How do you get a small helical protein to hold on to a surface built from strands, helices and loops, where greasy side chains lie among charged ones? Burying the greasy parts pays, but any polar group that gives up its water needs a new partner. That is the problem posed by our target, a cupin domain-containing protein from Nocardiaceae.

Here is the target: MHTISAHQLPIVLQDGEFELRMREEGDMIVNFVKMPAGANFVEPFSHLDGGRCQCPHYGYVLKGRIYTDSEAGRQTYNAGDVFYWAPGHVPGAIDDSEYVDFAPKAEFLELIDGVRKAMGG

And here is our starting minibinder, 74 residues long: GNMLFFFIYIYAEMQLNPNISEKSLLKLMENYLKFRYRSMLRKGVSKKEARRRVKNLRRQVEKQIKLLVRQRDQ

Predicted structure:
Amino acid sequence: MHTISAHQLPIVLQDGEFELRMREEGDMIVNFVKMPAGANFVEPFSHLDGGRCQCPHYGYVLKGRIYTDSEAGRQTYNAGDVFYWAPGHVPGAIDDSEYVDFAPKAEFLELIDGVRKAMGG
Amino acid sequence: GNMLFFFIYIYAEMQLNPNISEKSLLKLMENYLKFRYRSMLRKGVSKKEARRRVKNLRRQVEKQIKLLVRQRDQ
């Protein structure tokens, strides 16, 4: 039994106001994401089959307002919302936003394997 | 072009191989930069402009790799 504070999570990427921190925790990957208003994952996800993330995410919006796009359209989430993002989603931020999410390690590793193959590695 | 999935990949490699050297990570960076260069050419970017963009991207990626290594070694 332990706690994980956002400050203690390793920074995986910081690019301007965007920040991603990650930690493996048992069978899950814990993610903290800061996104400035208007940012989205369209371009980063362009390397995936269909341009969408197939890893399910379970999370909570800490600040601001975010959305996901899928074949079903756009779903919007406010600070205080618990969310589930089914496979086939692309997230983005309407306002300066922060969220935490939990992704299954097995599906995360499948995503990474796809990225590795796309890079020829 | 976005570095996101490359750094998620680097993070995963560092978890699987906790003692992976900075030199090995920089070798993975070189493979990533080759991938980005080829992608730029496929999208119609001139060789000259693609080389300029890769040079800038190398600087950014190398800086971030050094930060990740430093965080691990604390």
């Amino acid at each position: 039994m332990h706690t994980i504070s956002a400050h203690q999570l390793p920074i995986v990427l910081q690019d301007g106001e965007f920040e991603l921190r990650m930690r493996e925790e048992g069978d899950m990957i814990v993610n903290f994401v800061k996104m400035p208003a208007g940012a989205n994952f369209v371009e980063p996800f362009s390397h995936l089959d269909g341009g969408r993330c197939q890893c399910p995410h379970y999370g909570y919006v800490l600040k601001g307002r975010i959305y996901t796009d899928s074949e079903a359209g756009r779903q919007t989430y406010n600070a205080g919302d618990v969310f589930y993002w089914a496979p086939g989603h692309v997230p983005g931020a309407i306002d300066d936003s922060e969220y935490v999410d939990f992704a299954p390690k097995a599906e995360f590793l499948e995503l990474i394997d796809g990225v590795r193959k796309a890079m020829g590695g | 072009g976005n570095m996101l999935f490359f750094f998620i990949y680097i993070y995963a490699e560092m978890q699987l191989n906790p003692n992976i050297s900075e030199k090995s990570l920089l070798k993975l960076m070189e493979n990533y930069l080759k991938f980005r260069y080829r992608s730029m050419l496929r999208k119609g970017v001139s060789k000259k402009e693609a080389r300029r963009r890769v040079k800038n991207l190398r600087r950014q990626v190398e800086k971030q790799i050094k930060l990740l290594v430093r965080q691990r070694d604390q």

Every structure and every ranking here is a computer prediction of binding, and nothing has been measured. We compare each mutant with the parent, meaning the best design up to that point.

## Mutant 1: Phe5→Trp

We begin in the binder's first helix with Phe5→Trp. The starting design cannot be placed reliably on the target, so we can't say what Phe5 touches. The mutant ranks about the same, and we keep the parent. With the larger ring, the placement is still uncertain.

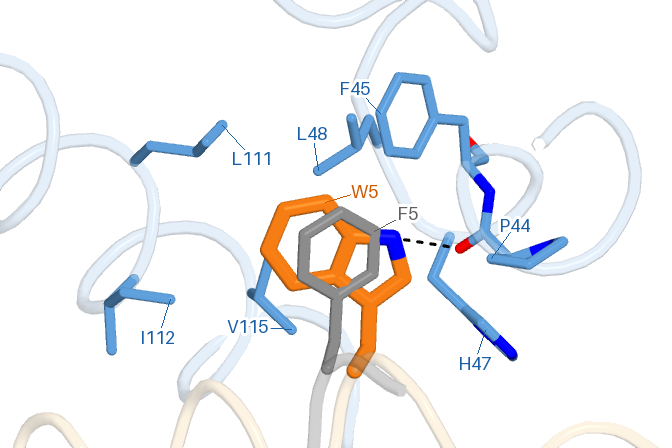
Phe5→Trp, with the old side chain gray, the new one orange, and target residues including Phe45, Leu48 and Val115 blue. These views use one predicted model apiece and draw its polar contacts as dashes; the text goes by what most predictions agree on, which may be fewer bonds.

## Mutant 2: Tyr11→Gln

Further along that helix comes Tyr11→Gln, again with no known contacts for the old residue. This one ranks lower. It has no dependable pose either, so contacts cannot tell us why.

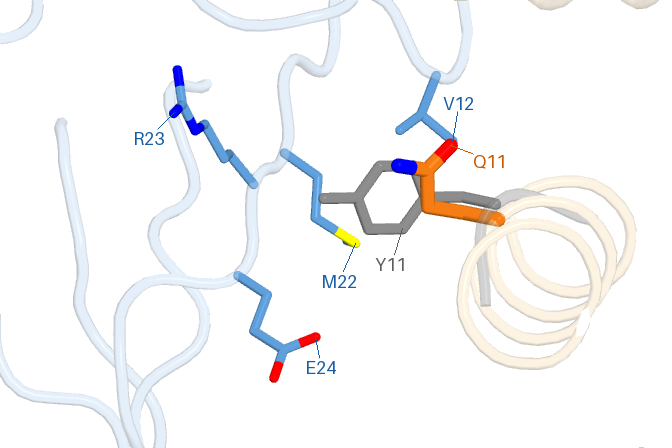
Tyr11→Gln, shown with target Val12, Met22, Arg23 and Glu24.

## Mutant 3: Gln64→Asn

In the third helix, Gln64→Asn removes one methylene from a side chain whose partners we can't assign. The mutant ranks far better and becomes the parent.

Now we have a pose to read. Asn64 hydrogen-bonds to the backbone of target Val12 and Gln14, and rests against Leu13 between them. An amide can both donate and accept hydrogen bonds, and the shorter one probably sits at the right distance from this strand.

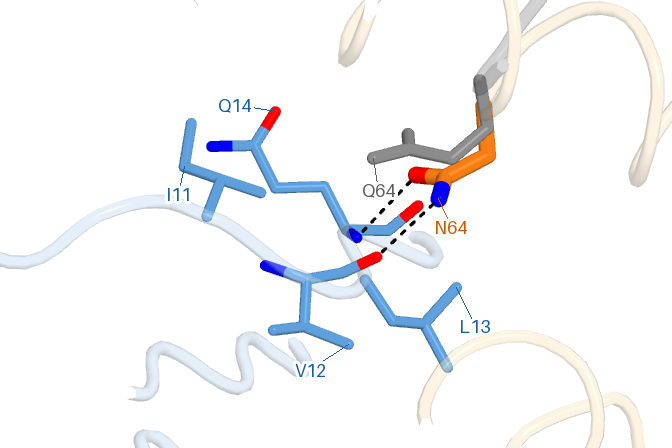
Gln64→Asn beside target residues Ile11 through Gln14.

## Mutant 4: Tyr32→Ile

Tyr32, in the binder's second helix, lies against target Met119. With Tyr32→Ile, the design ranks far worse. Isoleucine still reaches that methionine, but the binder shifts: its Asn2 leaves target Pro44, and its Phe5 leaves target Phe45 and Leu48, although new contacts form elsewhere. Perhaps the tyrosine ring helps set the docking angle.

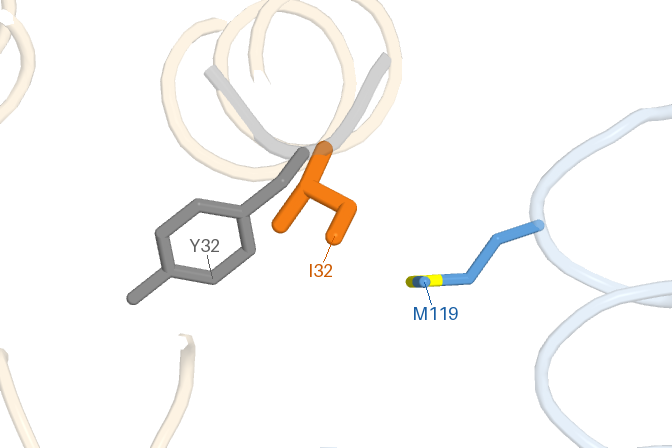
Tyr32→Ile near target Met119, with the old binder laid onto the new pose.

## Mutant 5: Asn2→Ser + Val61→Leu

Next is a pair, Asn2→Ser + Val61→Leu. Asn2, in the binder's opening loop, touches target Pro44, while Val61 in the third helix has no lasting partner. Together the edits rank lower.

Ser2 makes a backbone hydrogen bond to target Glu43. The first helix gains some packing, but its Phe5 loses target Phe45, Leu48 and Leu111. That may be the cost, though we can't pin it on either edit.

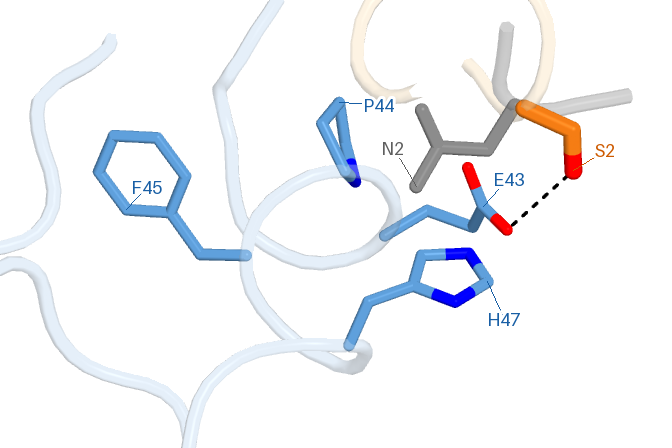
Asn2→Ser with target Glu43, Pro44, Phe45 and His47.

## Mutant 6: Asn2→Tyr

What about Asn2→Tyr alone, putting a ring in place of the amide that meets target Pro44? It ranks worse than the parent. The tyrosine lies on target His47 instead, and binder Met3 loses target Leu13 and Asp15. A new backbone hydrogen bond between binder Gly1 and target Glu43 apparently doesn't compensate.

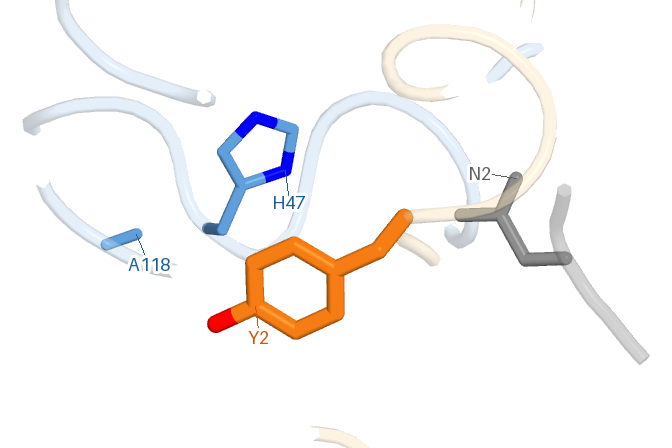
Tyrosine replacing Asn2 near target His47 and Ala118, with the old binder overlaid on the new pose.

## Mutant 7: Met3→Leu

Met3 starts the binder's first helix, touching target Leu13 and Asp15. We try Met3→Leu, and the mutant ranks lower. Leucine keeps only the Leu13 contact, plausibly because a branched, shorter chain lacks methionine's reach.

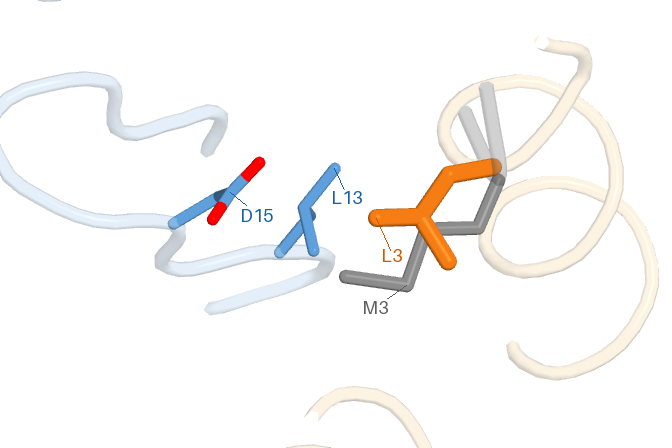
Met3→Leu with target Leu13 and Asp15.

## Mutant 8: Phe5→Arg

Phe5→Arg replaces a ring that, in this parent, nestles among target Phe45, Leu48, Leu111 and Val115. The result ranks far lower, and the binder no longer has a reliable placement. The likely trouble is a charge pushed into a hydrophobic pocket.

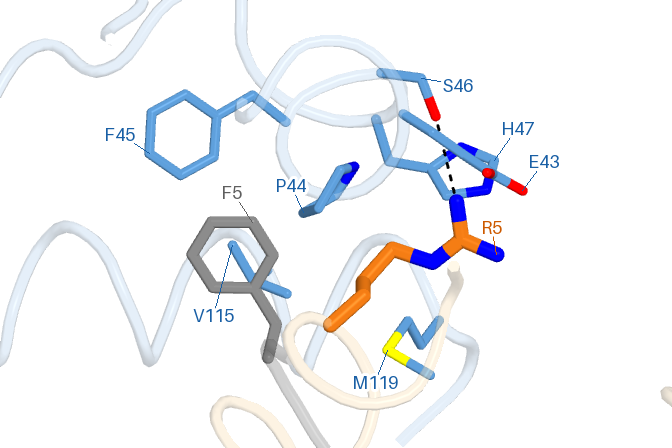
Phe5→Arg with target residues including Pro44, Phe45, His47 and Val115.

## Mutant 9: Asn2→Leu

Asn2→Leu offers a nonpolar side chain of similar size where the binder meets target Pro44. It ranks worse. Leu2 moves to target His47, while binder Met3 loses target Leu13 and binder Phe35 loses target Ala118. Serine, tyrosine and leucine all give up the proline contact, which suggests that asparagine helps seat this end of the binder.

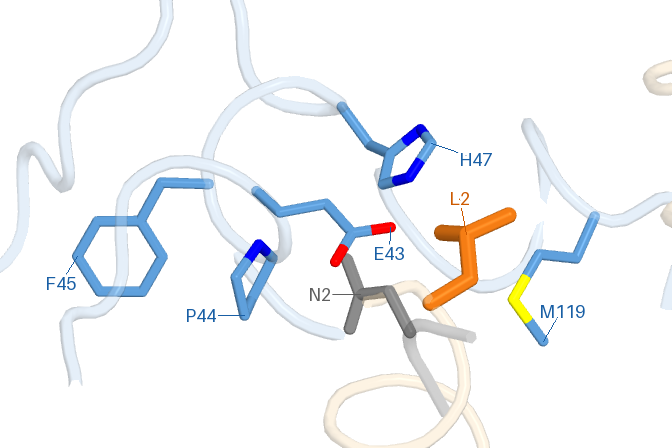
Asn2→Leu with target residues including Glu43, Pro44 and His47.

## Mutant 10: Phe35→Lys

In the second helix, Phe35→Lys changes a residue that leans on target Ala118 and Met119. This mutant ranks below the parent. Lysine still touches Met119 and hydrogen-bonds to its backbone, but lets go of Ala118. Binder Tyr11 also loses its hydrogen bond to the backbone of target Glu24, and binder Ala12 parts from target Ile112. Those losses may outweigh the new bond.

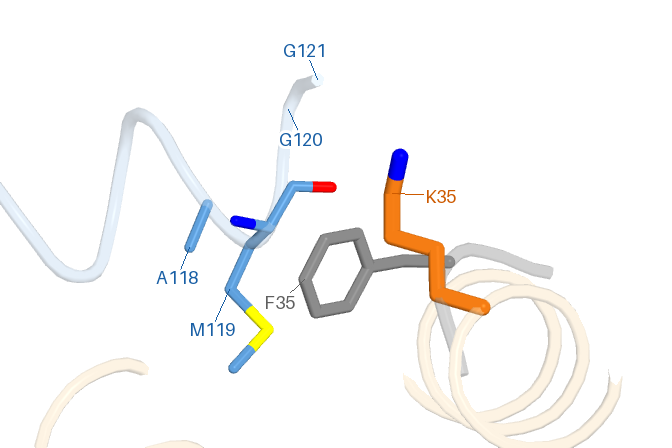
Phe35→Lys beside target residues Ala118 through Gly121.

## Mutant 11: Asn64→Tyr

Now take Asn64→Tyr, at the residue that hydrogen-bonds to the backbone of target Val12 and Gln14. The design ranks far worse, with no trustworthy pose left. Both glutamine and tyrosine fall well behind asparagine here, so this spot seems to call for a short amide.

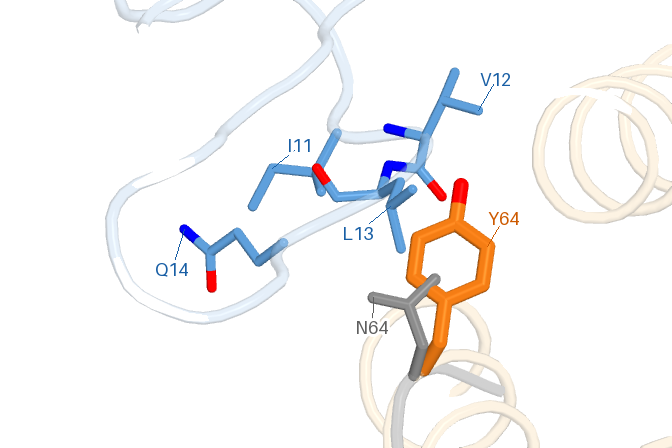
Asn64→Tyr by target Ile11 through Gln14, with the mutant laid onto the parent's pose.

## Mutant 12: Phe7→Leu

Phe7, on the binder's first helix, covers target Val12 and Leu13. Phe7→Leu keeps the position hydrophobic, and it ranks far lower. Leucine reaches only Leu13. Contacts also rearrange elsewhere: binder Asn2 trades target Pro44 for His47, and binder Tyr11 loses its bond to target Glu24. Spanning the strand probably takes a longer side chain.

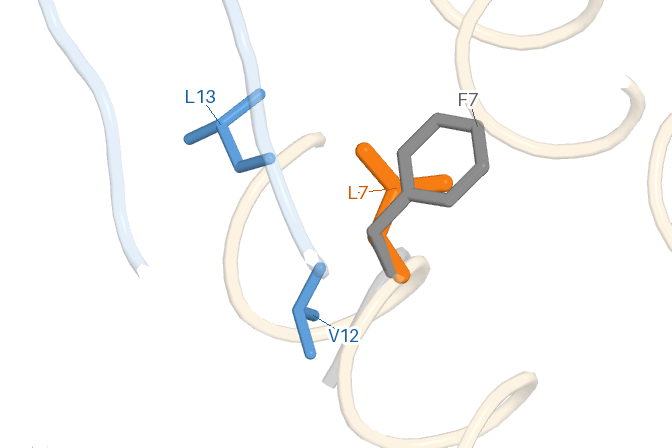
Phe7→Leu with target Val12 and Leu13.

## Mutant 13: Gly1→Lys

At the binder's tip, Gly1 just grazes target Glu43. The edit is Gly1→Lys, and the mutant ranks worse. Lysine only brushes target Asp15 and Glu43, forming no salt bridge. These faint contacts don't explain the drop.

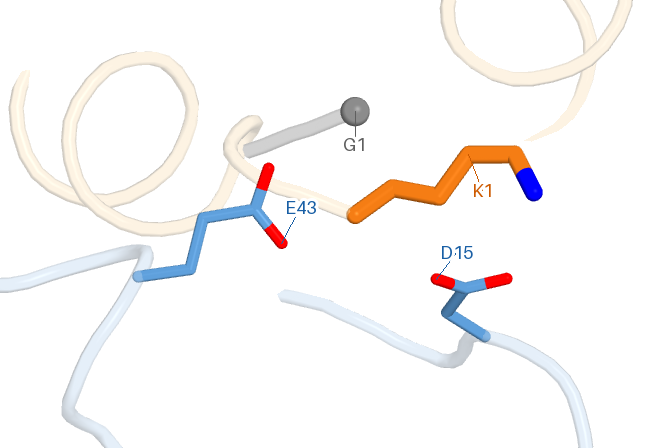
Gly1→Lys with target Asp15 and Glu43.

## Mutant 14: Leu16→Glu + Gln60→Arg

Leu16→Glu + Gln60→Arg adds charges to the first and third helices, where neither old residue consistently meets the target. The pair ranks higher, and both edits go forward in the new parent.

Glu16 forms a salt bridge with target Arg116, and Arg60 with target Asp15, while binder Phe35 slips off target Ala118 and Met119. Matching charges is a plausible reason for the gain, but we can't divide the credit.

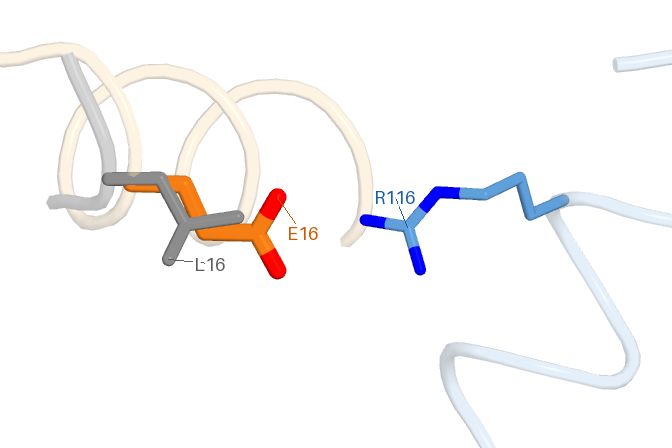
Leu16→Glu with target Arg116.

## Mutant 15: Phe6→Met + Tyr11→Phe

Both edits in Phe6→Met + Tyr11→Phe lie in the first helix. Phe6 touches target Met119, and Tyr11 sits on target Val12 and Met22. The ranking is essentially unchanged, so the parent stays.

Phe11 extends its packing to target Arg23 and Phe108, while Met6 finds no stable partner. Binder Tyr9 leaves target Met119, and binder Glu16 loses its salt bridge. Gains and losses may simply cancel.

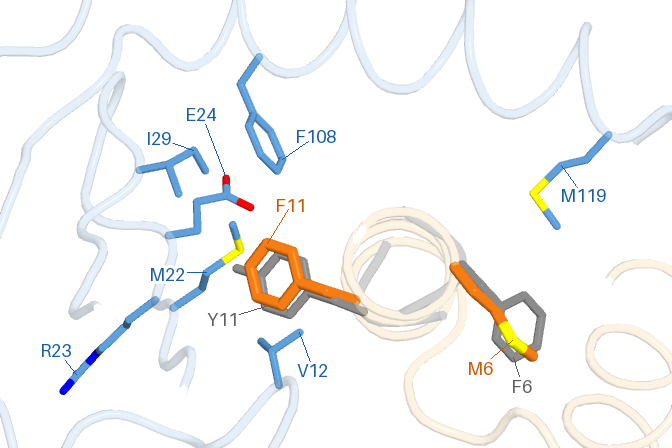
Phe6→Met + Tyr11→Phe with target residues including Val12, Met22, Phe108 and Met119.

## Mutant 16: Glu13→Phe

Glu13→Phe replaces a first-helix residue that forms a salt bridge with target Arg116. The mutant ranks about level with the parent and is set aside. Phe13 makes no persistent contact, and binder Glu16 loses its bridge too. Pairing with that arginine therefore seems to add little to predicted binding.

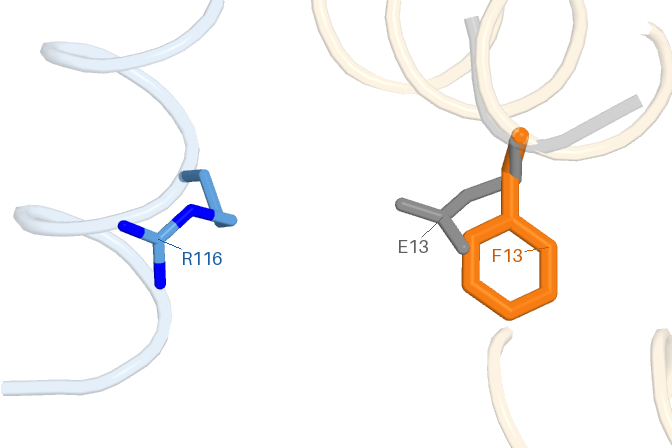
Glu13→Phe with target Arg116.

## Mutant 17: Phe7→Met + Tyr9→Phe

Staying on this helix, we have Phe7→Met + Tyr9→Phe. Phe7 rests on target Val12 and Leu13, and Tyr9 on target Arg116 and Met119. The ranking hardly moves, and we keep the parent.

Phe9 contacts target Ile112 and Arg116. Elsewhere, among other shifts, binder Glu16 loses its bridge and binder Asn64 its bond to target Val12. Met7 holds both of the old ring's partners, as leucine did not. That fits reach mattering more than aromaticity, although the companion edit clouds the comparison.

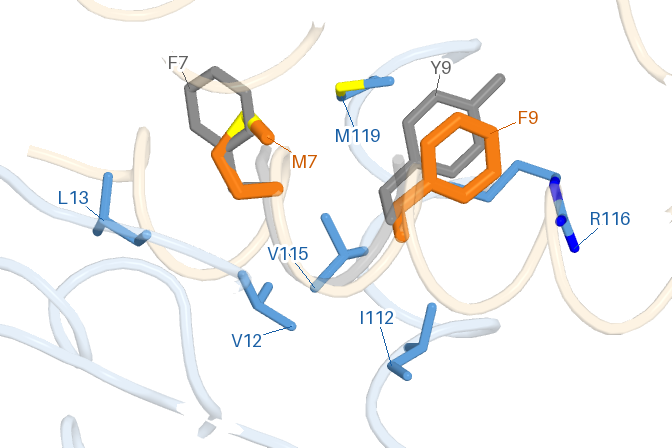
Phe7→Met + Tyr9→Phe with target residues including Val12, Leu13, Ile112 and Arg116.

## Mutant 18: Gly1→Ile

Gly1→Ile puts a branched hydrophobic side chain at the tip, where this parent's glycine has no regular contact. It ranks better, and the edit is kept.

Ile1 settles against target His47 and Ala118. Binder Leu4 trades target Pro44 for Leu20, while binder Met3 and Phe5 lose target Leu13 and Leu48, respectively. Isoleucine probably helps by covering surface that neither glycine nor lysine engages.

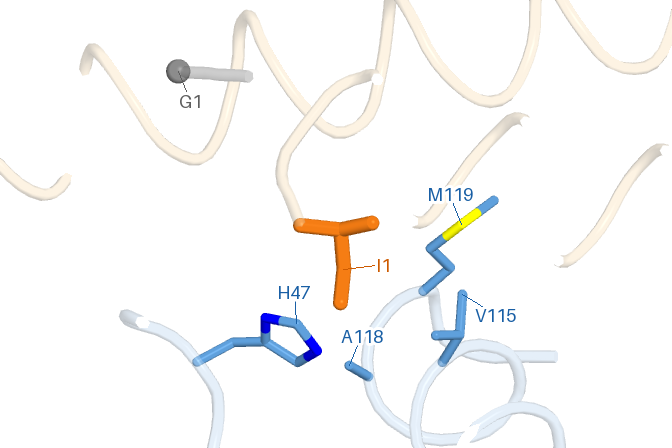
Gly1→Ile near target His47, Val115, Ala118 and Met119, with the old binder laid onto the new pose.

## What this target wants

The best design overall carries Gly1→Ile + Leu16→Glu + Gln60→Arg + Gln64→Asn. It ranks far higher than the start, and its interface is predicted with confidence.

Here is its sequence: INMLFFFIYIYAEMQENPNISEKSLLKLMENYLKFRYRSMLRKGVSKKEARRRVKNLRRRVEKNIKLLVRQRDQ

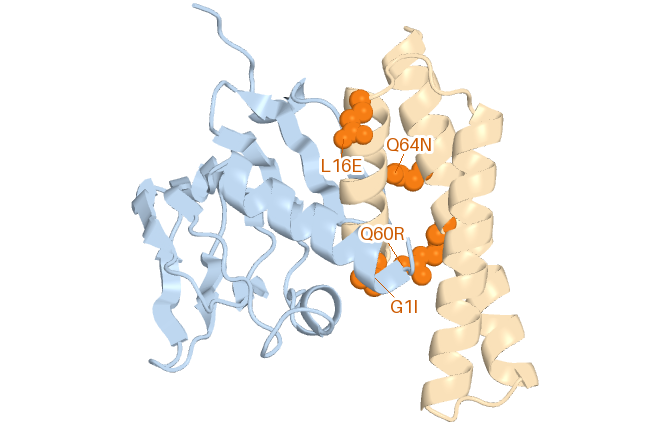
The final complex, with the target pale blue, the binder pale orange, and side chains that differ from the start as orange spheres.

So what should you take away? The predictions favor a hydrophobic first helix lying between the target's strands and helices. Binder Leu4 and Ile8, never edited here, meet a patch that includes target Leu20, Met22 and Phe108. Position 5 suits an aromatic ring against target Phe45 and Val115, and position 7 a nonpolar side chain long enough to cover target Val12 and Leu13. Methionine is preferred at position 3, and rings at 11, 32 and 35.

They also favor precisely sized polar groups. Above all, that means binder Asn64 against the backbone of target Val12 and Gln14, and then binder Asn2 beside target Glu43 and Pro44. At the edges, they favor isoleucine at the binder's tip, and its Glu16 and Arg60 taken together, although bridges to target Arg116 appear dispensable.

What they disfavor most is a charge at binder position 5, a smaller branched residue at 7 or 32, and a longer or bulkier side chain in place of Asn64.